Scientist: The target is a DUF192 domain-containing protein from Alphaproteobacteria, with this sequence: MPSQMRLRSGLTALAGALSLLAACAQQPAAQEAATRAAPAGPASAPAAGAIGNPPAGFEALETVTPAGRARFFVEIADTDAEREKGLMFRKEVPPDRGMLFDFKTPREVAFWMKNTLIPLDIIYIRADGTVLSIARNTTPLSEAPIPSGGPILGVLELAGGRAGEIGLMPGDRIEHRIFKRD

The starting binder is a nanobody: QVQLQESGGGLVQAGGSLRLSCAASGNISSLLAMGWYRQAPGKERELVASIFRNGSILYADSVKGRFTISRDNAKNTVYLQMNSLKPEDTAVYYCAALRDTGSGYRSLYDDYIDYWGQGTQVTVSS

The two are predicted to dock like this:
Amino acid sequence: MPSQMRLRSGLTALAGALSLLAACAQQPAAQEAATRAAPAGPASAPAAGAIGNPPAGFEALETVTPAGRARFFVEIADTDAEREKGLMFRKEVPPDRGMLFDFKTPREVAFWMKNTLIPLDIIYIRADGTVLSIARNTTPLSEAPIPSGGPILGVLELAGGRAGEIGLMPGDRIEHRIFKRD
Amino acid sequence: QVQLQESGGGLVQAGGSLRLSCAASGNISSLLAMGWYRQAPGKERELVASIFRNGSILYADSVKGRFTISRDNAKNTVYLQMNSLKPEDTAVYYCAALRDTGSGYRSLYDDYIDYWGQGTQVTVSS
């Protein structure tokens, strides 16, 4: 009774059930809105993300997934004080914005939502720019530690739910200058 | 100042168990977390387990399901129950403590630990 064949069939069927990914890949409306030189920051937050040049104090960052690329303007937290504060006390994070924490050298960390008033997606990023793990829709004000699960160079914080909207998963790539220092 | 005193190390056969203890004294009300790190010969010190003031617990992947961290608040003591020990668990085990600094994150690398114990040897023979 070779149960191995049943296991393979089950895995194949589960992979085939991911036809929901095809529905997510069909976001031509967001693509269409972006190409019309639409106003910055539409309510639906197009999958492609931010348009134009970064505002003062921000840098462009791109996520790269099988569904495509999404662009964000991020503040950089690269001093002890900036990283320790993060997005504490912020009342909102727009869908095309975020914060990139630069740890300068790879290290394992734990983040929490202390003094953080809005849900965030916390994206842990290896030195080579690949996503290690994502904590999605984190609970505001929670002091429960959220470990990175391994050494990381950067942490990207986005509005809660935003990583899901753009199809970002562990193993996908983040493009930004801090991951290209070599 | 906080002082940490480990006990309970020793020699054990593979598959065996040990329980480590770490008693804390001094200004312990300032601590965010206590836990265990280990250093094998020729390797860097690494996190094993931590228990936070709010009761949250972190484990290294290599010990999940085999090791259990717990705390006795009345004795200001943290325990590491180590089951199903393997030769690769052989190391000096250090008690460690982190201060509450108000930060939104903590590095878990050993160079950011505020207080260290002196270490206790655990040797797992094959």
């Amino acid at each position: 009774m070779p149960s191995q064949m049943r296991l393979r069939s089950g895995l194949t069927a589960l992979a085939g059930a991911l036809s929901l990914l095809a529905a997510c890949a069909q976001q031509p409306a967001a693509q269409e809105a972006a190409t019309r030189a639409a106003p910055a920051g539409p309510a639906s937050a197009p999958a492609a993300g931010a348009i134009g040049n970064p505002p003062a104090g921000f840098e462009a960052l791109e996520t790269v997934t099988p569904a495509g690329r999404a662009r964000f303007f991020v503040e950089i937290a690269d001093t002890d004080a900036e990283r320790e504060k993060g997005l504490m006390f912020r009342k909102e994070v727009p869908p095309d914005r975020g914060m990139l924490f630069d740890f300068k050298t790879p290290r394992e960390v734990a983040f929490w939502m202390k003094n953080t008033l809005i849900p965030l997606d916390i994206i842990y990023i290896r030195a080579d720019g690949t996503v290690l793990s994502i904590a999605r829709n984190t609970t505001p004000l929670s002091e429960a530690p959220i470990p990175s699960g391994g050494p990381i160079l950067g942490v990207l914080e986005l509005a809660g739910g935003r990583a899901g909207e753009i199809g970002l998963m562990p193993g996908d790539r983040i493009e930004h200058r801090i991951f290209k220092r070599d | 100042q906080v002082q940490l005193q480990e006990s309970g190390g020793g020699l054990v056969q593979a598959g065996g168990s040990l329980r480590l203890s770490c008693a804390a004294s001094g200004n312990i009300s300032s601590l965010l977390a206590m836990g265990w790190y280990r250093q094998a010969p020729g390797k860097e010190r690494e996190l094993v387990a931590s228990i936070f003031r709010n009761g949250s617990i972190l484990y290294a992947d290599s010990v999940k399901g085999r090791f259990t961290i717990s705390r006795d608040n009345a004795k200001n003591t943290v325990y590491l129950q180590m089951n199903s020990l393997k030769p690769e668990d052989t190391a000096v085990y250090y008690c460690a403590a982190l201060r509450d600094t108000g930060s939104g994150y903590r590095s878990l690398y050993d160079d950011y630990i505020d207080y260290w114990g002196q270490g206790t040897q655990v040797t797992v023979s094959s």

Colleague: All structures and binding changes here are computed predictions, not measurements.

Scientist: Is the interaction likely to be reinforced by Y109D in the binder, numbering sequentially along each chain?

Colleague: Yes, likely reinforced. The tyrosine, in CDR3, rests against the target's loop residues R107 and E108. Aspartate keeps the R107 contact and hydrogen bonds to the backbone of E108. A small acidic group probably suits the arginine's surroundings better than a ring does. This candidate becomes the parent sequence.

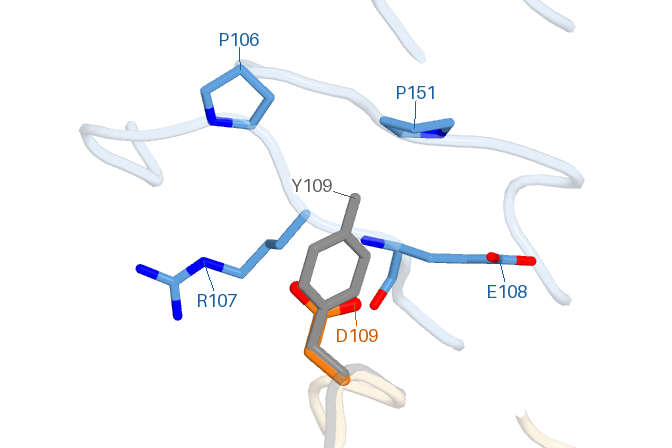
Y109D beside target R107 and E108, with the old side chain gray, the new one orange and target residues blue. Only one of the repeated predictions is pictured each time, with dashes for its possible hydrogen bonds; a bond that most other predictions lack is treated as absent in the text.

Scientist: Good or bad for binding: S103D?

Colleague: Bad, by the prediction. Either residue at this CDR3 position touches target E84 and makes a backbone hydrogen bond with target W112. Aspartate, however, brings a negative charge close to E84, and the two presumably repel. The pose shifts, and binder L58 loses contact with target P145. Serine stays.

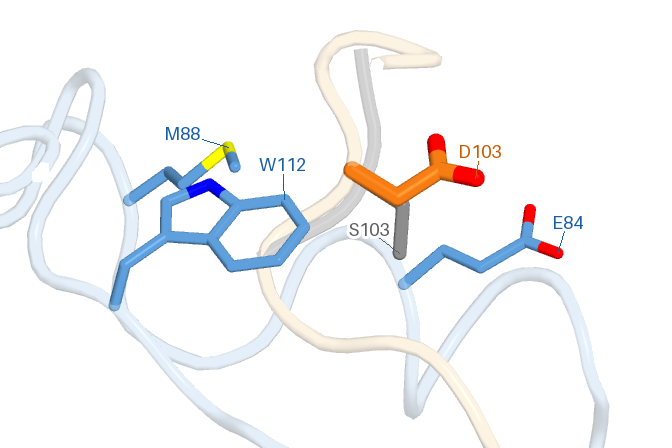
S103D with target E84, M88 and W112.

Scientist: Would Y105F make the binder better?

Colleague: Probably not; it looks worse. This CDR3 tyrosine sits among the target's R83, E84, F103, V109 and F111, and hydrogen bonds to R83. Phenylalanine keeps most of the packing but loses that bond and the V109 contact. The binder also moves, again separating its L58 from target P145. The hydroxyl seems to matter, and tyrosine is kept.

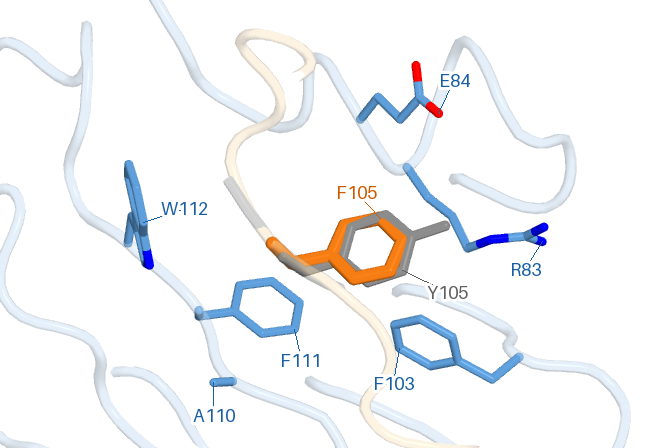
Y105F among target R83, E84, F103 and F111, with the old binder laid onto the new pose.

Scientist: Is the Y105K variant's binding stronger or weaker?

Colleague: Much weaker, in the model. No reliable bound arrangement emerges, so I can't describe the lysine's contacts. Plausibly, a flexible, charged chain cannot replace a ring against the target's phenylalanines, and sits poorly near its R83. The parent sequence is unchanged.

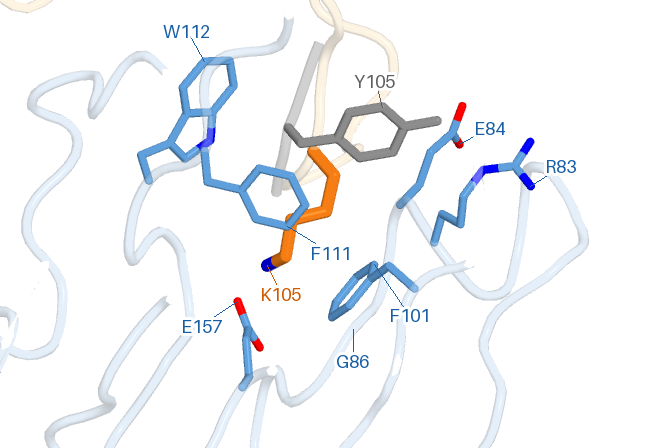
Y105K near target R83, E84 and F111, with the variant laid onto the earlier design's pose.

Scientist: Is G104R tolerated without loss of affinity?

Colleague: Yes, and predicted affinity even improves. The CDR3 glycine offers only backbone hydrogen bonds, to target E84 and W112. With a shift in pose, arginine keeps those and lies against the target's E84, M88 and F111. It adds hydrogen bonds to target T116 and the W112 backbone, plus a salt bridge to target E157. Its long stem and charged tip appear to suit a partly greasy site containing an acid. G104R joins the parent sequence.

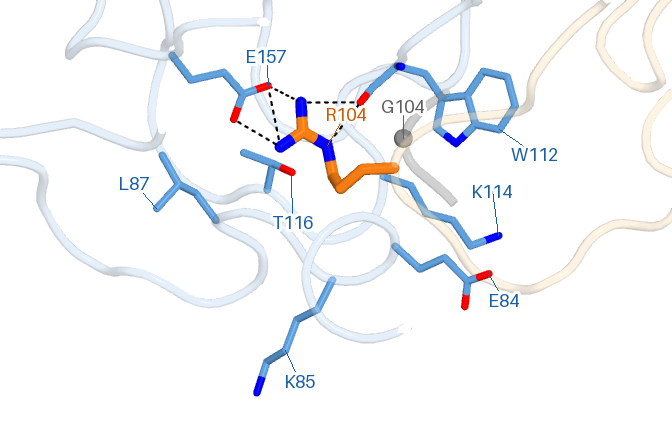
G104R with target E84, W112, T116 and E157, with the old binder laid onto the new pose.

Scientist: Is M34V+F52W bad news for binding?

Colleague: No, it's predicted to be good news. In CDR2, F52 touches only target P145 in the parent sequence, whereas the broader tryptophan also reaches target A110 and W112. Position 34, in CDR1, has no lasting target contact before or after. The added packing is a plausible cause, but the replacements come together, so neither can be credited alone. Both are carried forward.

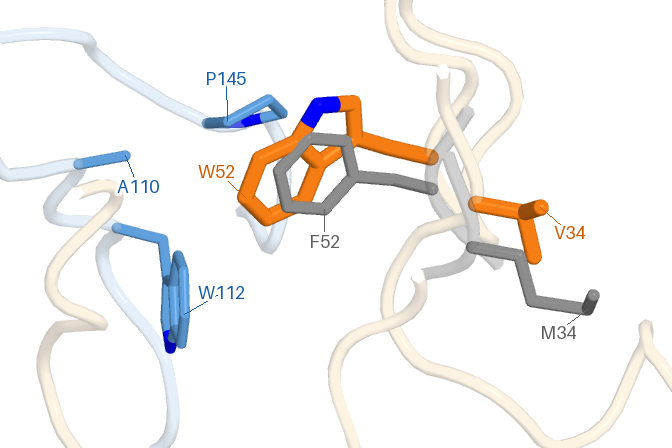
M34V+F52W with target A110, W112 and P145.

Scientist: Is G102T likely to reinforce the interaction?

Colleague: No, it likely undermines it. Glycine and threonine at this CDR3 position both just graze the target's E84, M88 and K114. Neighbouring binder T101 even gains contact with target W112 and a backbone hydrogen bond with K114, so the contacts don't explain the loss. Perhaps the loop needs glycine's flexibility. Glycine remains.

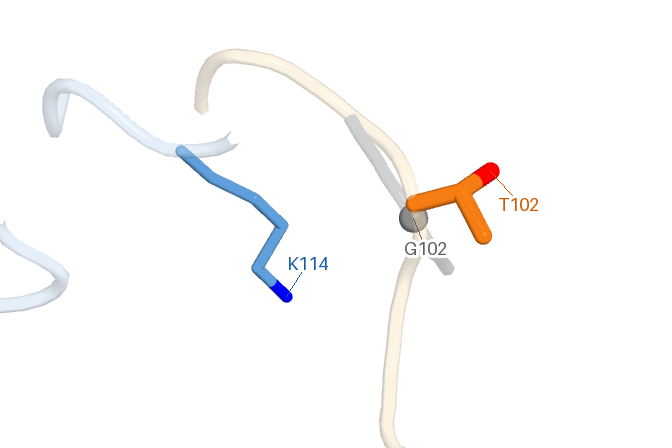
G102T near target K114.

Scientist: And L58P, good or bad for binding?

Colleague: Bad, as modelled. The CDR2 leucine leans on target P147, while proline makes no consistent contact. That removes a hydrophobic contact, and proline's rigid ring may also distort the local backbone. Leucine is retained.

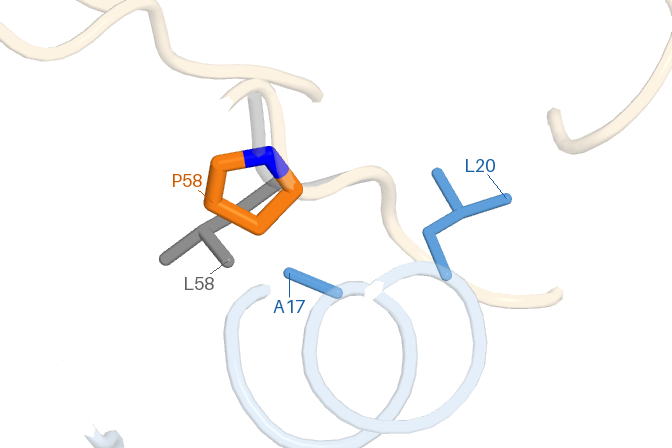
L58P with target A17 and L20, with the old binder laid onto the new pose.

Scientist: Would S103N+R104H improve the binder?

Colleague: Probably not; it looks worse. Asparagine makes the same contacts as serine. Histidine keeps the backbone bonds, nestles against the target's G86, M88, F101 and F111, and hydrogen bonds to its E157. But the salt bridge and the bond to target T116 are gone, and binder Y105 loses its bond to target R83. A shorter, mostly neutral side chain may be a poor substitute for arginine, though asparagine could contribute too. Neither replacement is kept.

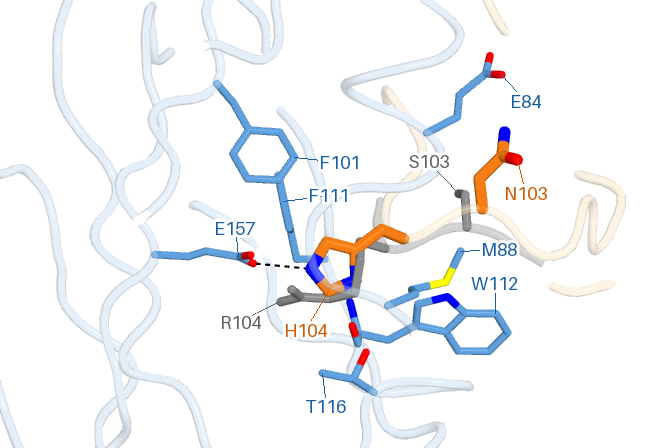
S103N+R104H with target E84, M88, F111, T116 and E157, with the old binder laid onto the new pose.

Scientist: Stronger or weaker binding with L108H?

Colleague: Far weaker, the prediction says. The CDR3 leucine pairs its backbone with target E108 and packs against both E108 and target V109, where a strand begins. Histidine preserves the backbone bond but loses the packing. This spot seems to need the nonpolar side chain as well, so leucine stays.

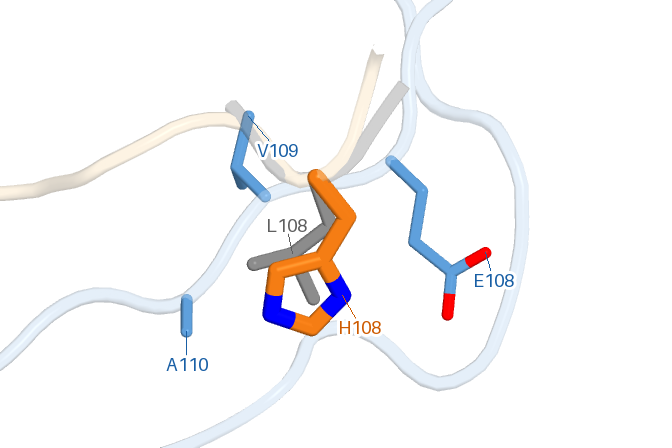
L108H with target E108, V109 and A110.

Scientist: Is S107G tolerated without loss of affinity?

Colleague: No, some affinity is expected to be lost. This CDR3 serine only brushes the target's R107, E108 and V109, and glycine still brushes the last two. So small a difference explains little. Glycine might loosen the stretch between binder R106 and L108, which both bond to the target's backbone. The parent sequence keeps serine.

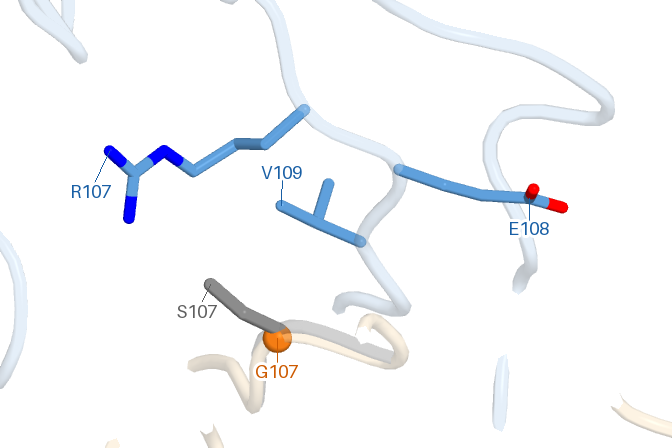
S107G beside target R107, E108 and V109.

Scientist: Is S103F bad news for binding?

Colleague: No, it's predicted to be neither good nor bad. Like serine, phenylalanine touches target E84 and keeps the backbone bond with target W112. Binder R104 picks up a contact with target K85, without evident benefit. Since a large ring is accepted here, aspartate's earlier problem was more likely charge than size. The replacement isn't adopted.

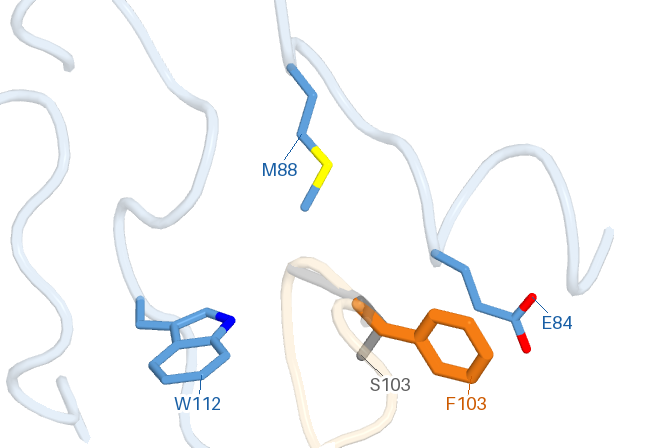
S103F with target E84, M88 and W112.

Scientist: Is the interaction likely to be reinforced by A33M?

Colleague: Yes, likely reinforced. Neither alanine nor methionine at this CDR1 position keeps a contact with the target, so the interface offers no direct explanation. Methionine might fill space within the binder and support its binding loops, but that is a guess. This candidate is the new parent sequence.

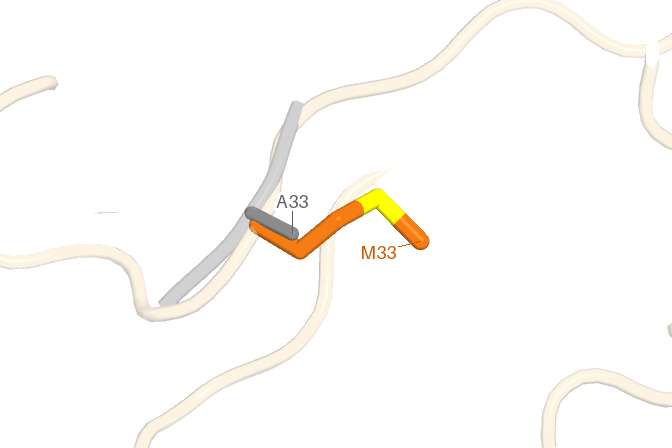
A33M, with no target residue close enough to be drawn.

Scientist: Good or bad for binding: S103N+R104L?

Colleague: Very bad, according to the model. Asparagine keeps serine's contacts and adds a hydrogen bond to target E84. Leucine retains the backbone-to-backbone bonds and packs against the target's M88, F101 and F111, but gives up arginine's polar links to target E157, T116 and the W112 backbone. The earlier histidine candidate also carries S103N, still bonds to E157, and suffers less. That suggests polar contacts matter at 104, although the two candidates have different parent sequences. Both replacements are dropped.

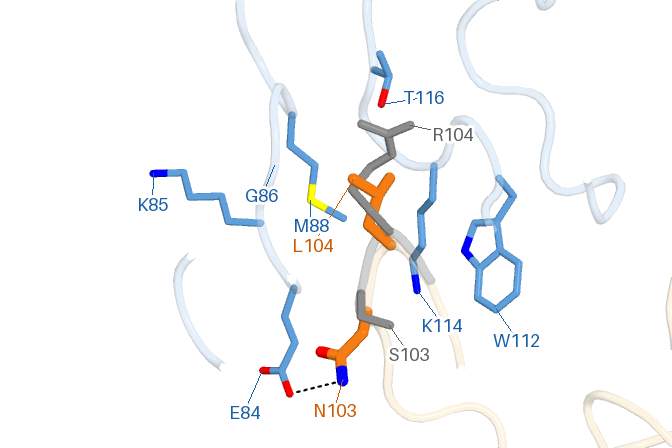
S103N+R104L with target E84, M88, W112 and T116.

Scientist: Would D100E make the binder better?

Colleague: Probably not; it looks unchanged. In the parent sequence, this CDR3 aspartate lies near target E143, another negative charge. Glutamate is longer but has the same unfavorable neighbour, which may be why little changes. Aspartate stays.

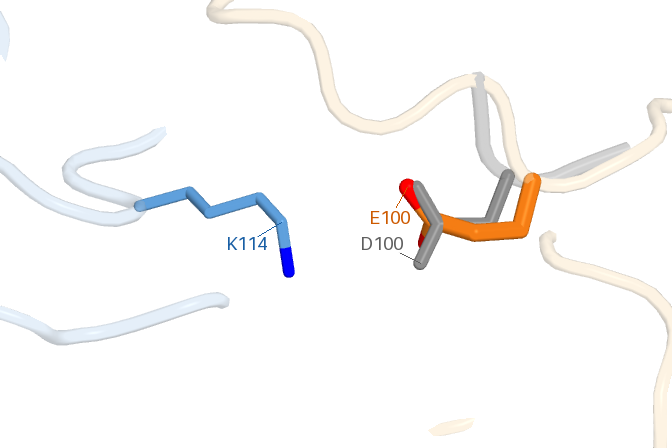
D100E near target K114.

Scientist: Which design comes out best overall?

Colleague: The one carrying A33M+M34V+F52W+G104R+Y109D. It is predicted to bind far better than the starting nanobody, with a confidently modelled interface: QVQLQESGGGLVQAGGSLRLSCAASGNISSLLMVGWYRQAPGKERELVASIWRNGSILYADSVKGRFTISRDNAKNTVYLQMNSLKPEDTAVYYCAALRDTGSRYRSLDDDYIDYWGQGTQVTVSS

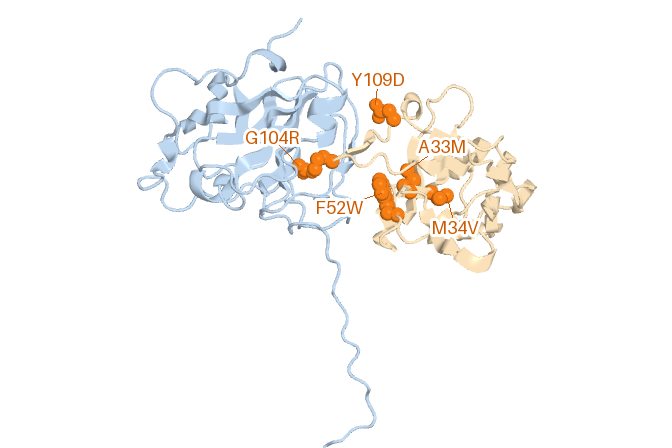
The whole final complex, with the target pale blue, the binder pale orange and side chains that differ from the start as orange spheres.

Scientist: So what does this target want from a binder?

Colleague: The predictions favor a CDR3 that makes backbone hydrogen bonds with the target's E84, E108, A110 and W112, supported by well-matched side chains. On the binder, that means arginine at 104 to reach target E157, and tyrosine at 105 for both its ring and its bond to target R83. It also means leucine at 108 against target V109, and aspartate at 109 beside target R107.

In CDR2, they favor hydrophobic cover for the target's prolines: leucine at 58 on P147, and tryptophan at 52 on P145 and W112, though that tryptophan is only seen together with M34V. Methionine at binder position 33 is also favored, for unclear reasons.

Binder position 103 accepts serine or phenylalanine, but the predictions argue against an acid there, next to target E84. They also disfavor threonine at binder position 102, glycine at 107 and proline at 58. The largest predicted losses come with lysine at 105, histidine at 108, and leucine at 104 paired with S103N.